The target was a DivIVA domain-containing protein from Gluconobacter.

Target sequence: MSMRHISECLPALGGVPLRPGARTEGKRVADQHRRSSDTDFLAAAKTAMNTLSMGWKREGYSIAEVQTFMSEFIEGAASRRSELAQEKHASRVPAGV

Starting antibody Fv, numbered sequentially along each chain: VH: QVQLQHSGGGLEQPGGSLRISCAASGFTVGDYSISWVRQAPGKGLQWVSTIGVRRGTTHYADSVRGRFTVSRDTSKNMVYLQMNSLRVEDTALYYCVKQDVDGDFWGQGTLVTVSS VL: DIQMTQSPATLSVSPGETVTLSCRASQSIIMFLAWYRHKAGQAPMILVSGASERASGAPARFSGSGYGTEFTLTITSLQSEDFAVYYCLQEDNSSPTFGQGTKVEVK

Predicted complex (target, then binder):
């Protein structure tokens, strides 16, 4: 059983702040792709998740722990994507209408 | 420069006990996961046990759990496998393995024979 | 526990050929898969870790691929030292398991 929270264990890649959680990383991908088609967003999310999972394995996490982190990543990406879609709909109300 | 020197193999009777050892040089045993892997005559490789980094969390294959104990002595840079209640099916060449992110390193193994 | 199944059991080939060995996991192991070459009279040698990452010191002719439950090892231009038994290993730190092996022998 791993006692480490992902935000405390992952080193930053390329100077990104250290140890963001898996759910937070999912939200970050959704934010980065807020203007992307659903197809492009899903491809980006899959690529990011695979890269993170290889890093988690290198740090010594088990299969079960990585699967949990992947689920958290997916939840973060999906929930944020939905929030952004709702924000886009609300912003289509024209000013001065 | 990494070396894993085995000792302690030999012949035992069923129900007997034996301790096999792995002396490490070129690295500190507490900094890496160390595993025991065995190969019975004519059979494939079988994972036996692992002792993890620093805290030394231990894991065992079902076939040896409760009979074998993995341990280490960091002051002597040694890893041990205490084998109790030996069975004929425990007959094998036993390797200790240093695990690392870039690969692993295997000793040459020590033979344990369990027969009447 | 996760069962690892290798195929074929035995492969008869000539030097210089390119071969592909297969390994299947009973449930998803993501990319937690290693490949080993085991020559008689020697310790096993790791070739690939993380499904596709060539291990330090492994010859460039070895390449791994796969994700989830299906994995392959490709060996291009077989050399004399490559006639050996190959094992896959699922790399979970609490309960790793080997496949039963694929013997690669000279035709």
């Amino acid at each position: 059983m791993s006692m480490r929270h992902i935000s405390e264990c992952l080193p930053a890649l390329g100077g990104v702040p250290l140890r963001p959680g898996a759910r937070t990383e999912g939200k970050r991908v959704a934010d980065q792709h807020r203007r992307s088609s659903d197809t492009d967003f899903l491809a980006a999310a899959k690529t990011a998740m695979n890269t993170l999972s290889m890093g988690w394995k290198r740090e010594g996490y088990s299969i079960a722990e990585v699967q949990t982190f992947m689920s958290e990543f997916i939840e973060g990406a999906a929930s944020r994507r939905s929030e952004l879609a709702q924000e886009k709909h609300a912003s289509r109300v024209p000013a001065g209408v | 420069q990494v070396q894993l020197q085995h000792s302690g193999g030999g012949l035992e009777q069923p129900g007997g006990s034996l301790r096999i050892s792995c002396a490490a040089s070129g690295f500190t045993v507490g900094d890496y996961s160390i595993s025991w892997v065995r190969q019975a005559p004519g059979k494939g490789l079988q994972w036996v046990s692992t002792i993890g980094v620093r805290r030394g969390t231990t894991h065992y294959a079902d076939s040896v759990r409760g009979r074998f104990t993995v341990s280490r002595d960091t002051s002597k840079n040694m890893v041990y496998l205490q084998m109790n209640s030996l069975r004929v099916e425990d007959t094998a060449l036993y390797y200790c393995v240093k695990q690392d992110v870039d690969g692993d390193f295997w000793g040459q193994g020590t033979l344990v024979t369990v027969s009447s | 526990d996760i069962q690892m199944t290798q195929s074929p059991a035995t492969l008869s080939v000539s030097p210089g050929e390119t071969v592909t060995l297969s390994c299947r996991a009973s449930q998803s192991i993501i990319m937690f898969l290693a490949w080993y070459r085991h020559k008689a009279g020697q310790a096993p040698m790791i070739l690939v870790s993380g499904a596709s990452e060539r291990a330090s010191g492994a010859p460039a002719r070895f390449s791994g691929s796969g994700y989830g439950t299906e994995f392959t090892l490709t060996i291009t231009s077989l050399q004399s030292e490559d006639f050996a038994v190959y094992y896959c290993l699922q790399e979970d730190n609490s309960s790793p398991t080997f496949g039963q092996g694929t013997k690669v022998e000279v035709k």

The structures and all effects on binding were computed, not measured, and reflect how favorably each predicted interface was judged.

The first step was light-chain G50S, in CDR-L2, where the glycine only grazed target K57. The variant outperformed the starting design in silico and became the template. The serine itself just brushed target M54, but the pose shifted. Light-chain M31 traded target S53 and K57 for N50, light-chain F32 traded target S62 for M54, and light-chain E91 gained a backbone hydrogen bond with target K57. The benefit probably came from this reseating more than from the serine's own contact.

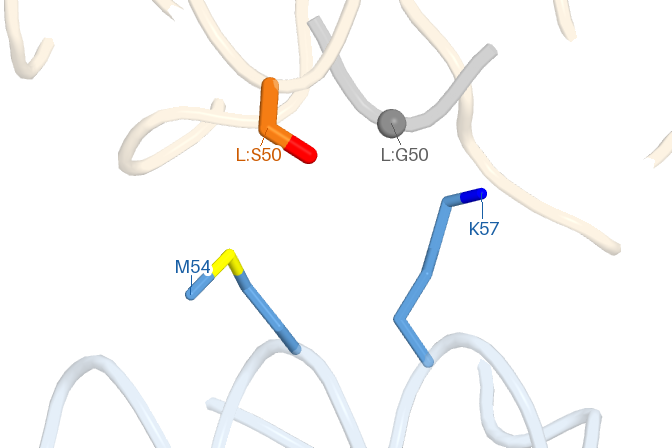
Light-chain G50S beside target M54 and K57, with the old side chain in gray, the new one in orange and target residues in blue. These views use one predicted model apiece and draw its polar contacts as dashes; the text follows the consensus of the predictions, so the two can differ.

Light-chain I30L changed a CDR-L1 residue that lay against target I63, V66, Q67 and M70. In silico it drew level with the template and was not kept. Leucine reached the same residues, although the pose moved and nearby contacts were reshuffled. This largely hydrophobic helical patch apparently accepted either isomer.

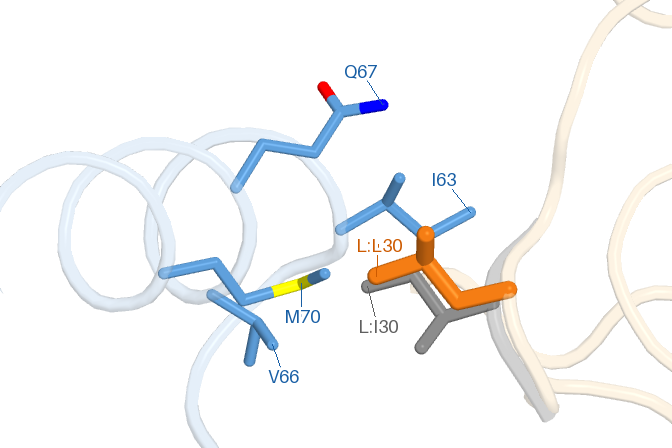
Light-chain I30L with target I63, V66, Q67 and M70, the old binder overlaid on the new pose.

Next came light-chain S28L, at a CDR-L1 serine in glancing contact with target I63 and Q67. It underperformed the template in silico by a wide margin, and the complex could not be modelled with confidence. Leucine may have crowded the edge of the site or disturbed the loop, but such slight contacts did not explain the result.

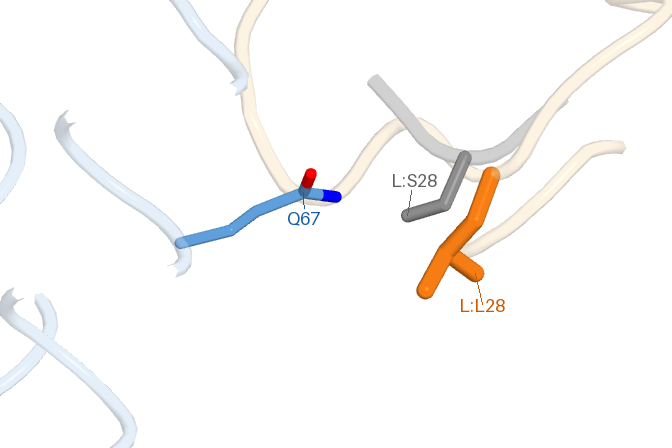
Light-chain S28L near target Q67, the variant overlaid on the earlier design's pose.

In CDR-L3, light-chain S94R replaced a serine that scarcely reached target S62. This variant outperformed the template in silico and took its place. The pose adjusted, and arginine packed against S62. The longer side chain probably helped by covering more of that target loop, and its charge may have suited the nearby target E65.

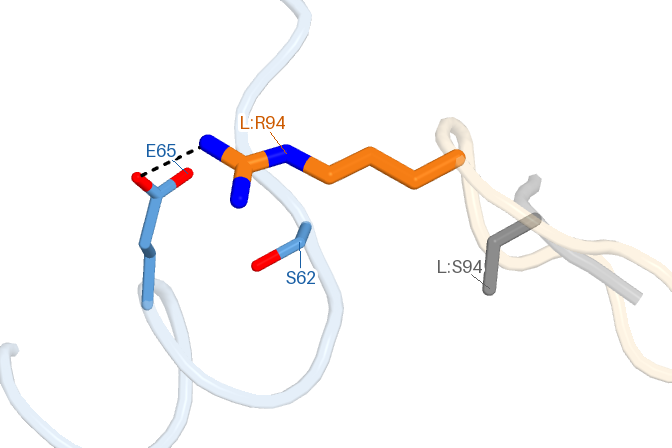
Light-chain S94R with target S62 and E65.

Light-chain I30T returned to the isoleucine resting on target I63, V66, Q67 and M70. The design underperformed badly in silico. In a shifted pose, threonine kept Q67 and M70 but lost I63 and V66. Since leucine had been tolerated, the position seemed to need enough nonpolar bulk to span the whole patch, which the smaller, polar threonine lacked.

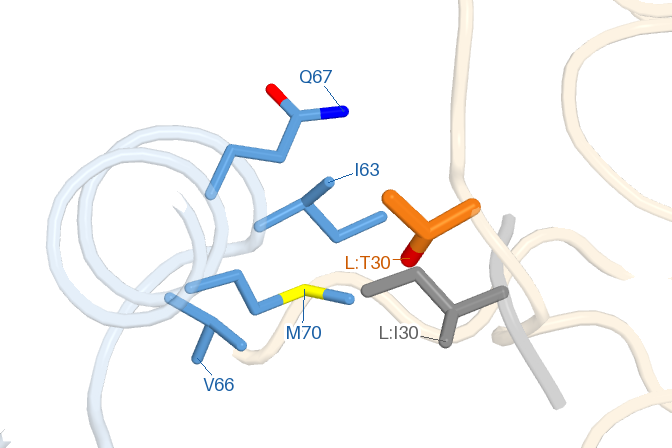
Light-chain I30T with target I63, V66, Q67 and M70.

The following step, light-chain F32L, altered the CDR-L1 ring that then contacted target S53, M54, K57 and I63. It heavily underperformed the template in silico, leaving no reliable pose. Leucine was still hydrophobic, so what went missing was probably the broad, flat face that could lie between target K57 and I63.

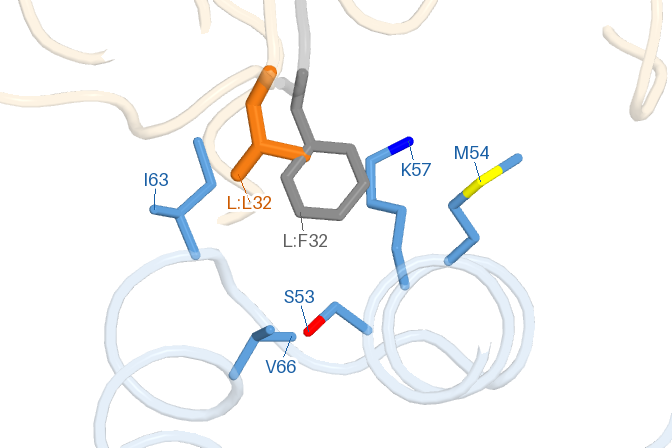
Light-chain F32L overlaid on the earlier design's pose, with target S53, M54, K57, I63 and V66.

Light-chain R94F exchanged the arginine that packed against target S62. In silico, the variant underperformed by a large margin. Phenylalanine still touched S62, though the pose moved, so the contacts offered little explanation. A wholly nonpolar ring may have been a poor match for the polar surface around target S62 and E65.

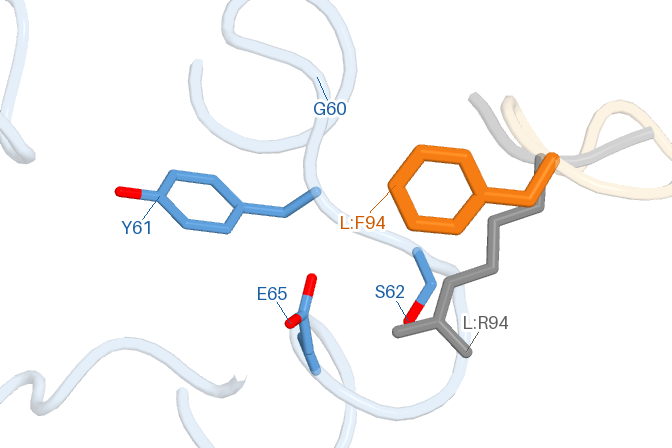
Light-chain R94F with target G60, Y61, S62 and E65.

Light-chain D92N, in CDR-L3, concerned an aspartate that packed on target I63 and hydrogen-bonded to its backbone. The replacement severely underperformed the template in silico, and no dependable complex emerged. The two side chains were nearly the same size, which pointed to the charge. A carboxylate is a better acceptor than an amide for an exposed backbone NH, as found near the start of a helix, where I63 sat.

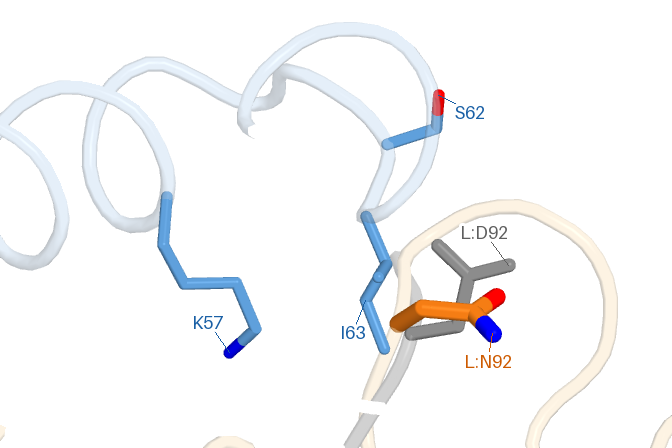
Light-chain D92N overlaid on the earlier design's pose, with target K57, S62 and I63.

With light-chain Q90F, the change fell on a CDR-L3 glutamine that only skimmed target I63. This design greatly underperformed in silico, and its placement on the target was uncertain. The faint contact did not account for that. Glutamine at this position commonly supports the CDR-L3 fold through internal hydrogen bonds, which a bulky ring could have disrupted.

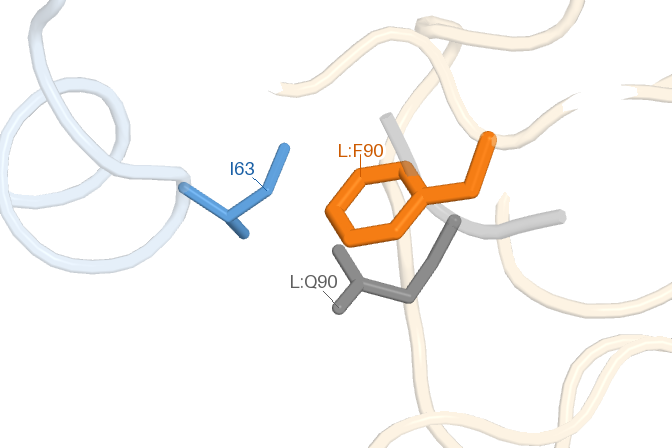
Light-chain Q90F near target I63.

Heavy-chain R54L moved to CDR-H2, where the arginine had no consistent contact with the target. The variant performed much like the template in silico and was set aside. Leucine picked up a contact with target E8, outside the main site, but a nonpolar side chain against a glutamate presumably added little.

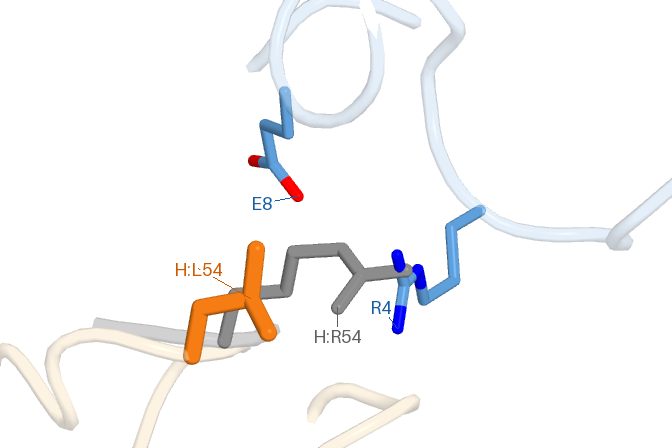
Heavy-chain R54L with target R4 and E8.

Back in CDR-L3, light-chain N93P replaced an asparagine that packed on target K57 and G60 and hydrogen-bonded to the backbone of K57, G60 and Y61. It outperformed the template in silico and was carried forward. Proline gave up those bonds and lay against target Y61 and S62. As the pose shifted, light-chain M31 regained target S53 and K57 in place of N50, and light-chain F32 left target S53 and M54 for S62. The ring may have stiffened CDR-L3 in a shape that fitted the target loop, more than repaying the lost hydrogen bonds.

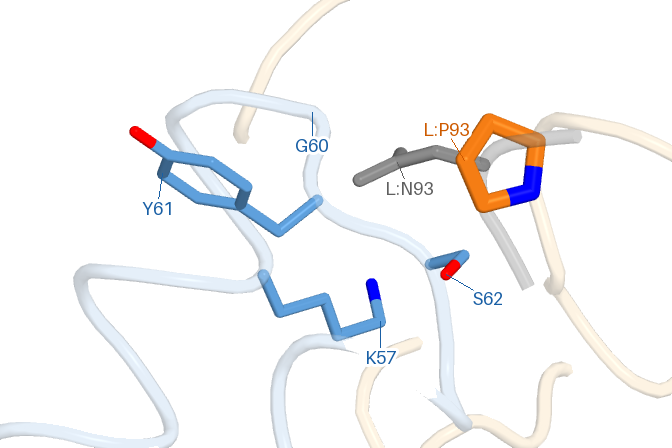
Light-chain N93P with target K57, G60, Y61 and S62.

Light-chain D92T was made on this new template, in which the aspartate contacted target S62 and I63 and still bonded to the I63 backbone. It underperformed sharply in silico, with no trustworthy pose. Both neutral polar substitutes had now given the same result, strengthening the inference that the carboxylate anchored CDR-L3 at this spot.

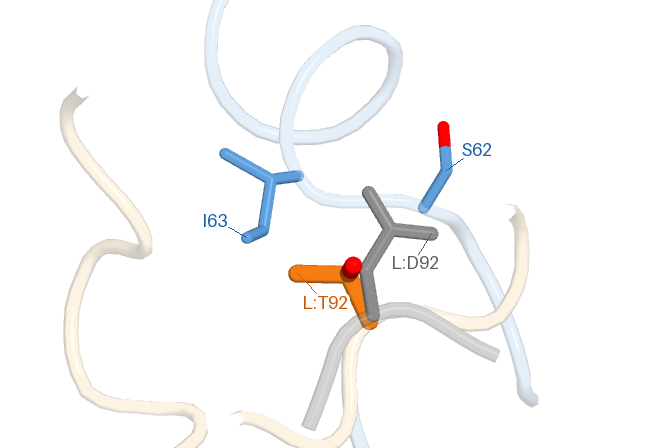
Light-chain D92T overlaid on the earlier design's pose, with target S62 and I63.

Light-chain F32Y added a hydroxyl to the ring, which now packed against target K57, S62, I63 and V66. The in silico result was essentially unchanged, so phenylalanine stayed. In an altered pose, tyrosine kept K57, S62 and I63, lost V66 and hydrogen-bonded to the backbone of target Y61. Keeping the aromatic ring seemed to be what mattered, with the new bond perhaps offsetting the lost packing.

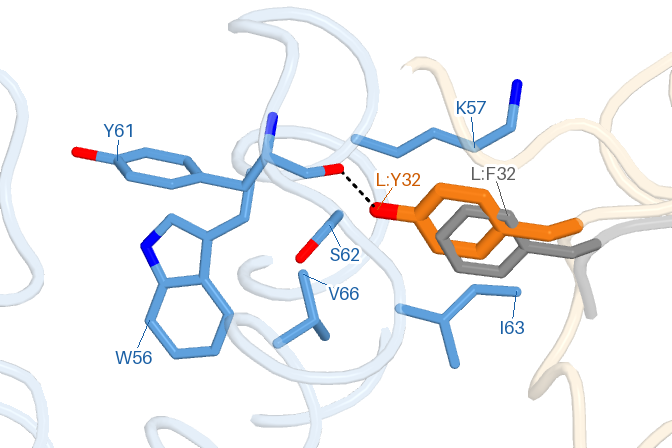
Light-chain F32Y with target W56, K57, Y61, S62, I63 and V66.

In CDR-L1, light-chain I29M changed an isoleucine whose only target partner was I63. The variant underperformed the template in silico. Methionine kept that contact in a shifted pose, so the contacts alone gave no reason. A flexible, unbranched side chain may have braced the loop less well.

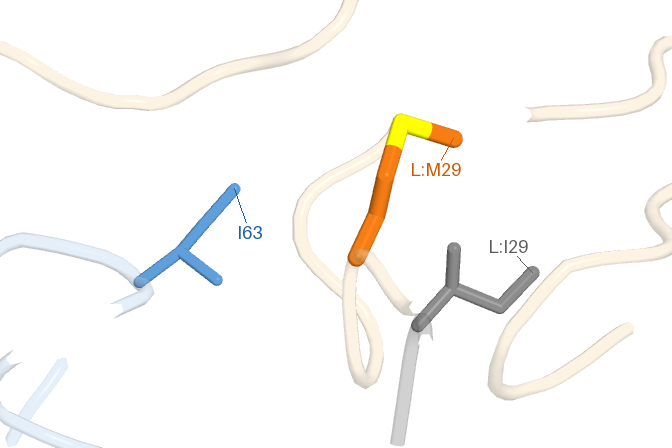
Light-chain I29M with target I63.

Light-chain F32V revisited the phenylalanine set among target K57, S62, I63 and V66. In silico it underperformed drastically, and the binder could not be placed reliably. As with leucine, an aliphatic side chain apparently could not fill the space that either aromatic ring had occupied.

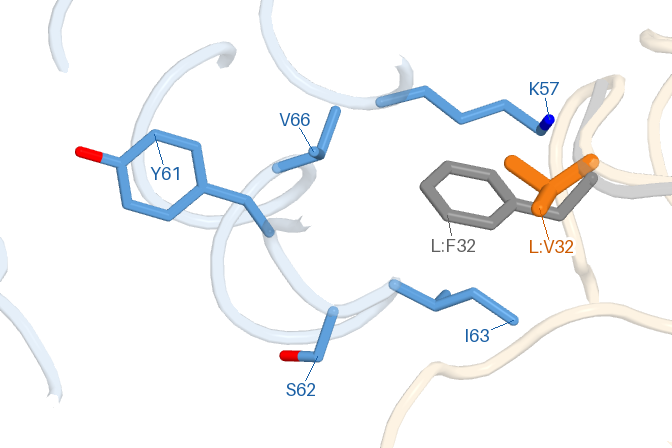
Light-chain F32V overlaid on the earlier design's pose, with target K57, Y61, S62, I63 and V66.

Light-chain R94Y replaced an arginine that by now both packed on target S62 and formed a salt bridge with target E65. It matched the template in silico and was not adopted. Tyrosine held the S62 contact without the salt bridge, so a positive charge looked dispensable. Its hydroxyl may have suited this polar surface better than phenylalanine's bare ring, although phenylalanine had been tried before light-chain P93 was present.

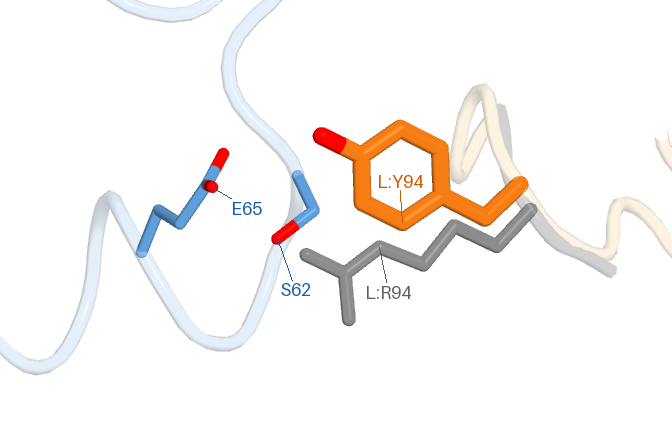
Light-chain R94Y with target S62 and E65, the old binder overlaid on the new pose.

Heavy-chain G56D altered a CDR-H2 glycine with no stable target contact. It made no appreciable difference in silico, and the template stood. The aspartate found no steady partner either, probably because it lay too far from the interface.

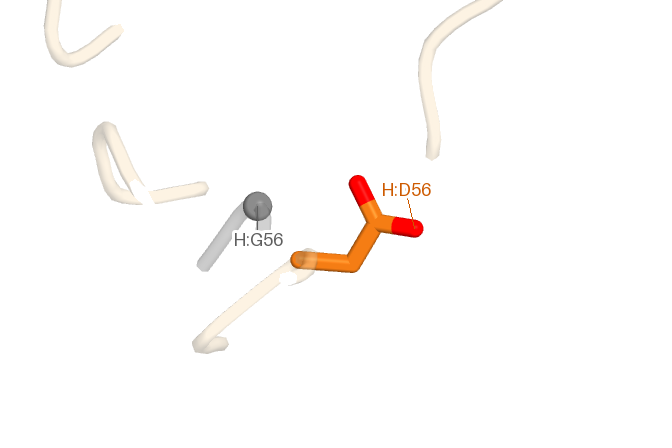
Heavy-chain G56D, with no target residue close enough to be drawn.

Light-chain I29V shortened the isoleucine that packed against target I63. The variant was on a par with the template in silico and was not retained. The pose moved, but valine still reached I63. Taken with the methionine result, this suggested that a compact, beta-branched shape counted for more than length.

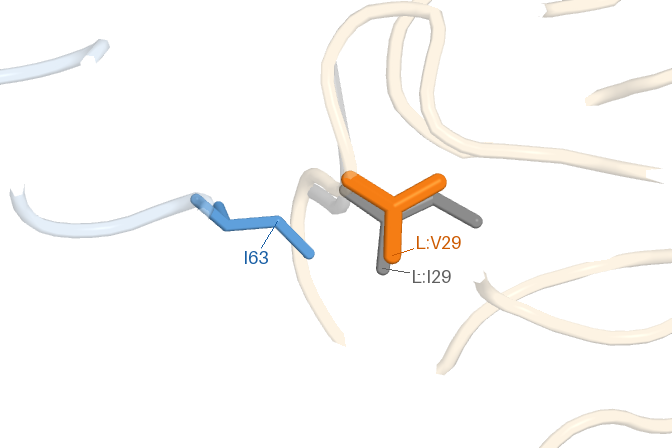
Light-chain I29V with target I63, the old binder overlaid on the new pose.

The best design overall carried light-chain G50S + N93P + S94R. It far outperformed the starting design in silico, and its interface was predicted with confidence.

Final sequence: VH: QVQLQHSGGGLEQPGGSLRISCAASGFTVGDYSISWVRQAPGKGLQWVSTIGVRRGTTHYADSVRGRFTVSRDTSKNMVYLQMNSLRVEDTALYYCVKQDVDGDFWGQGTLVTVSS VL: DIQMTQSPATLSVSPGETVTLSCRASQSIIMFLAWYRHKAGQAPMILVSSASERASGAPARFSGSGYGTEFTLTITSLQSEDFAVYYCLQEDPRSPTFGQGTKVEVK

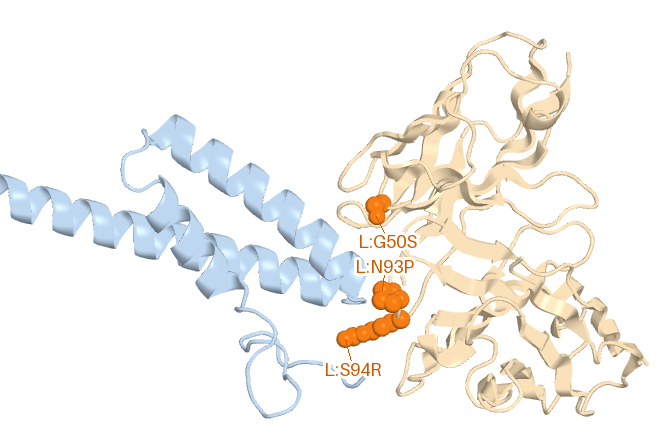
The final complex, with the target in pale blue, the binder in pale orange and the side chains that differ from the start as orange spheres.

The predictions favored a binder that used its light chain to cover the target's helix-loop-helix surface from S53 to M70, with the heavy chain adding only V101 against target R58. The patch at target I63, V66, Q67 and M70 called for isoleucine or leucine at light-chain 30, supported by isoleucine or valine at light-chain 29. The space between target K57 and I63 called for an aromatic ring at light-chain 32, and the I63 backbone for aspartate at light-chain 92. Around target M54 and K57, serine was preferred to glycine at light-chain 50, where it finally hydrogen-bonded to K57, alongside packing from light-chain M31 and a salt bridge from light-chain E91. Along target Y61, S62 and E65, the favored choices were proline at light-chain 93 and a large side chain with a polar tip, arginine or tyrosine, at light-chain 94.

The light-chain changes to avoid, by these predictions, were bulky hydrophobic residues at 28 and 90, methionine at 29, a small polar residue at 30, loss of the ring at 32, loss of the carboxylate at 92 and phenylalanine at 94.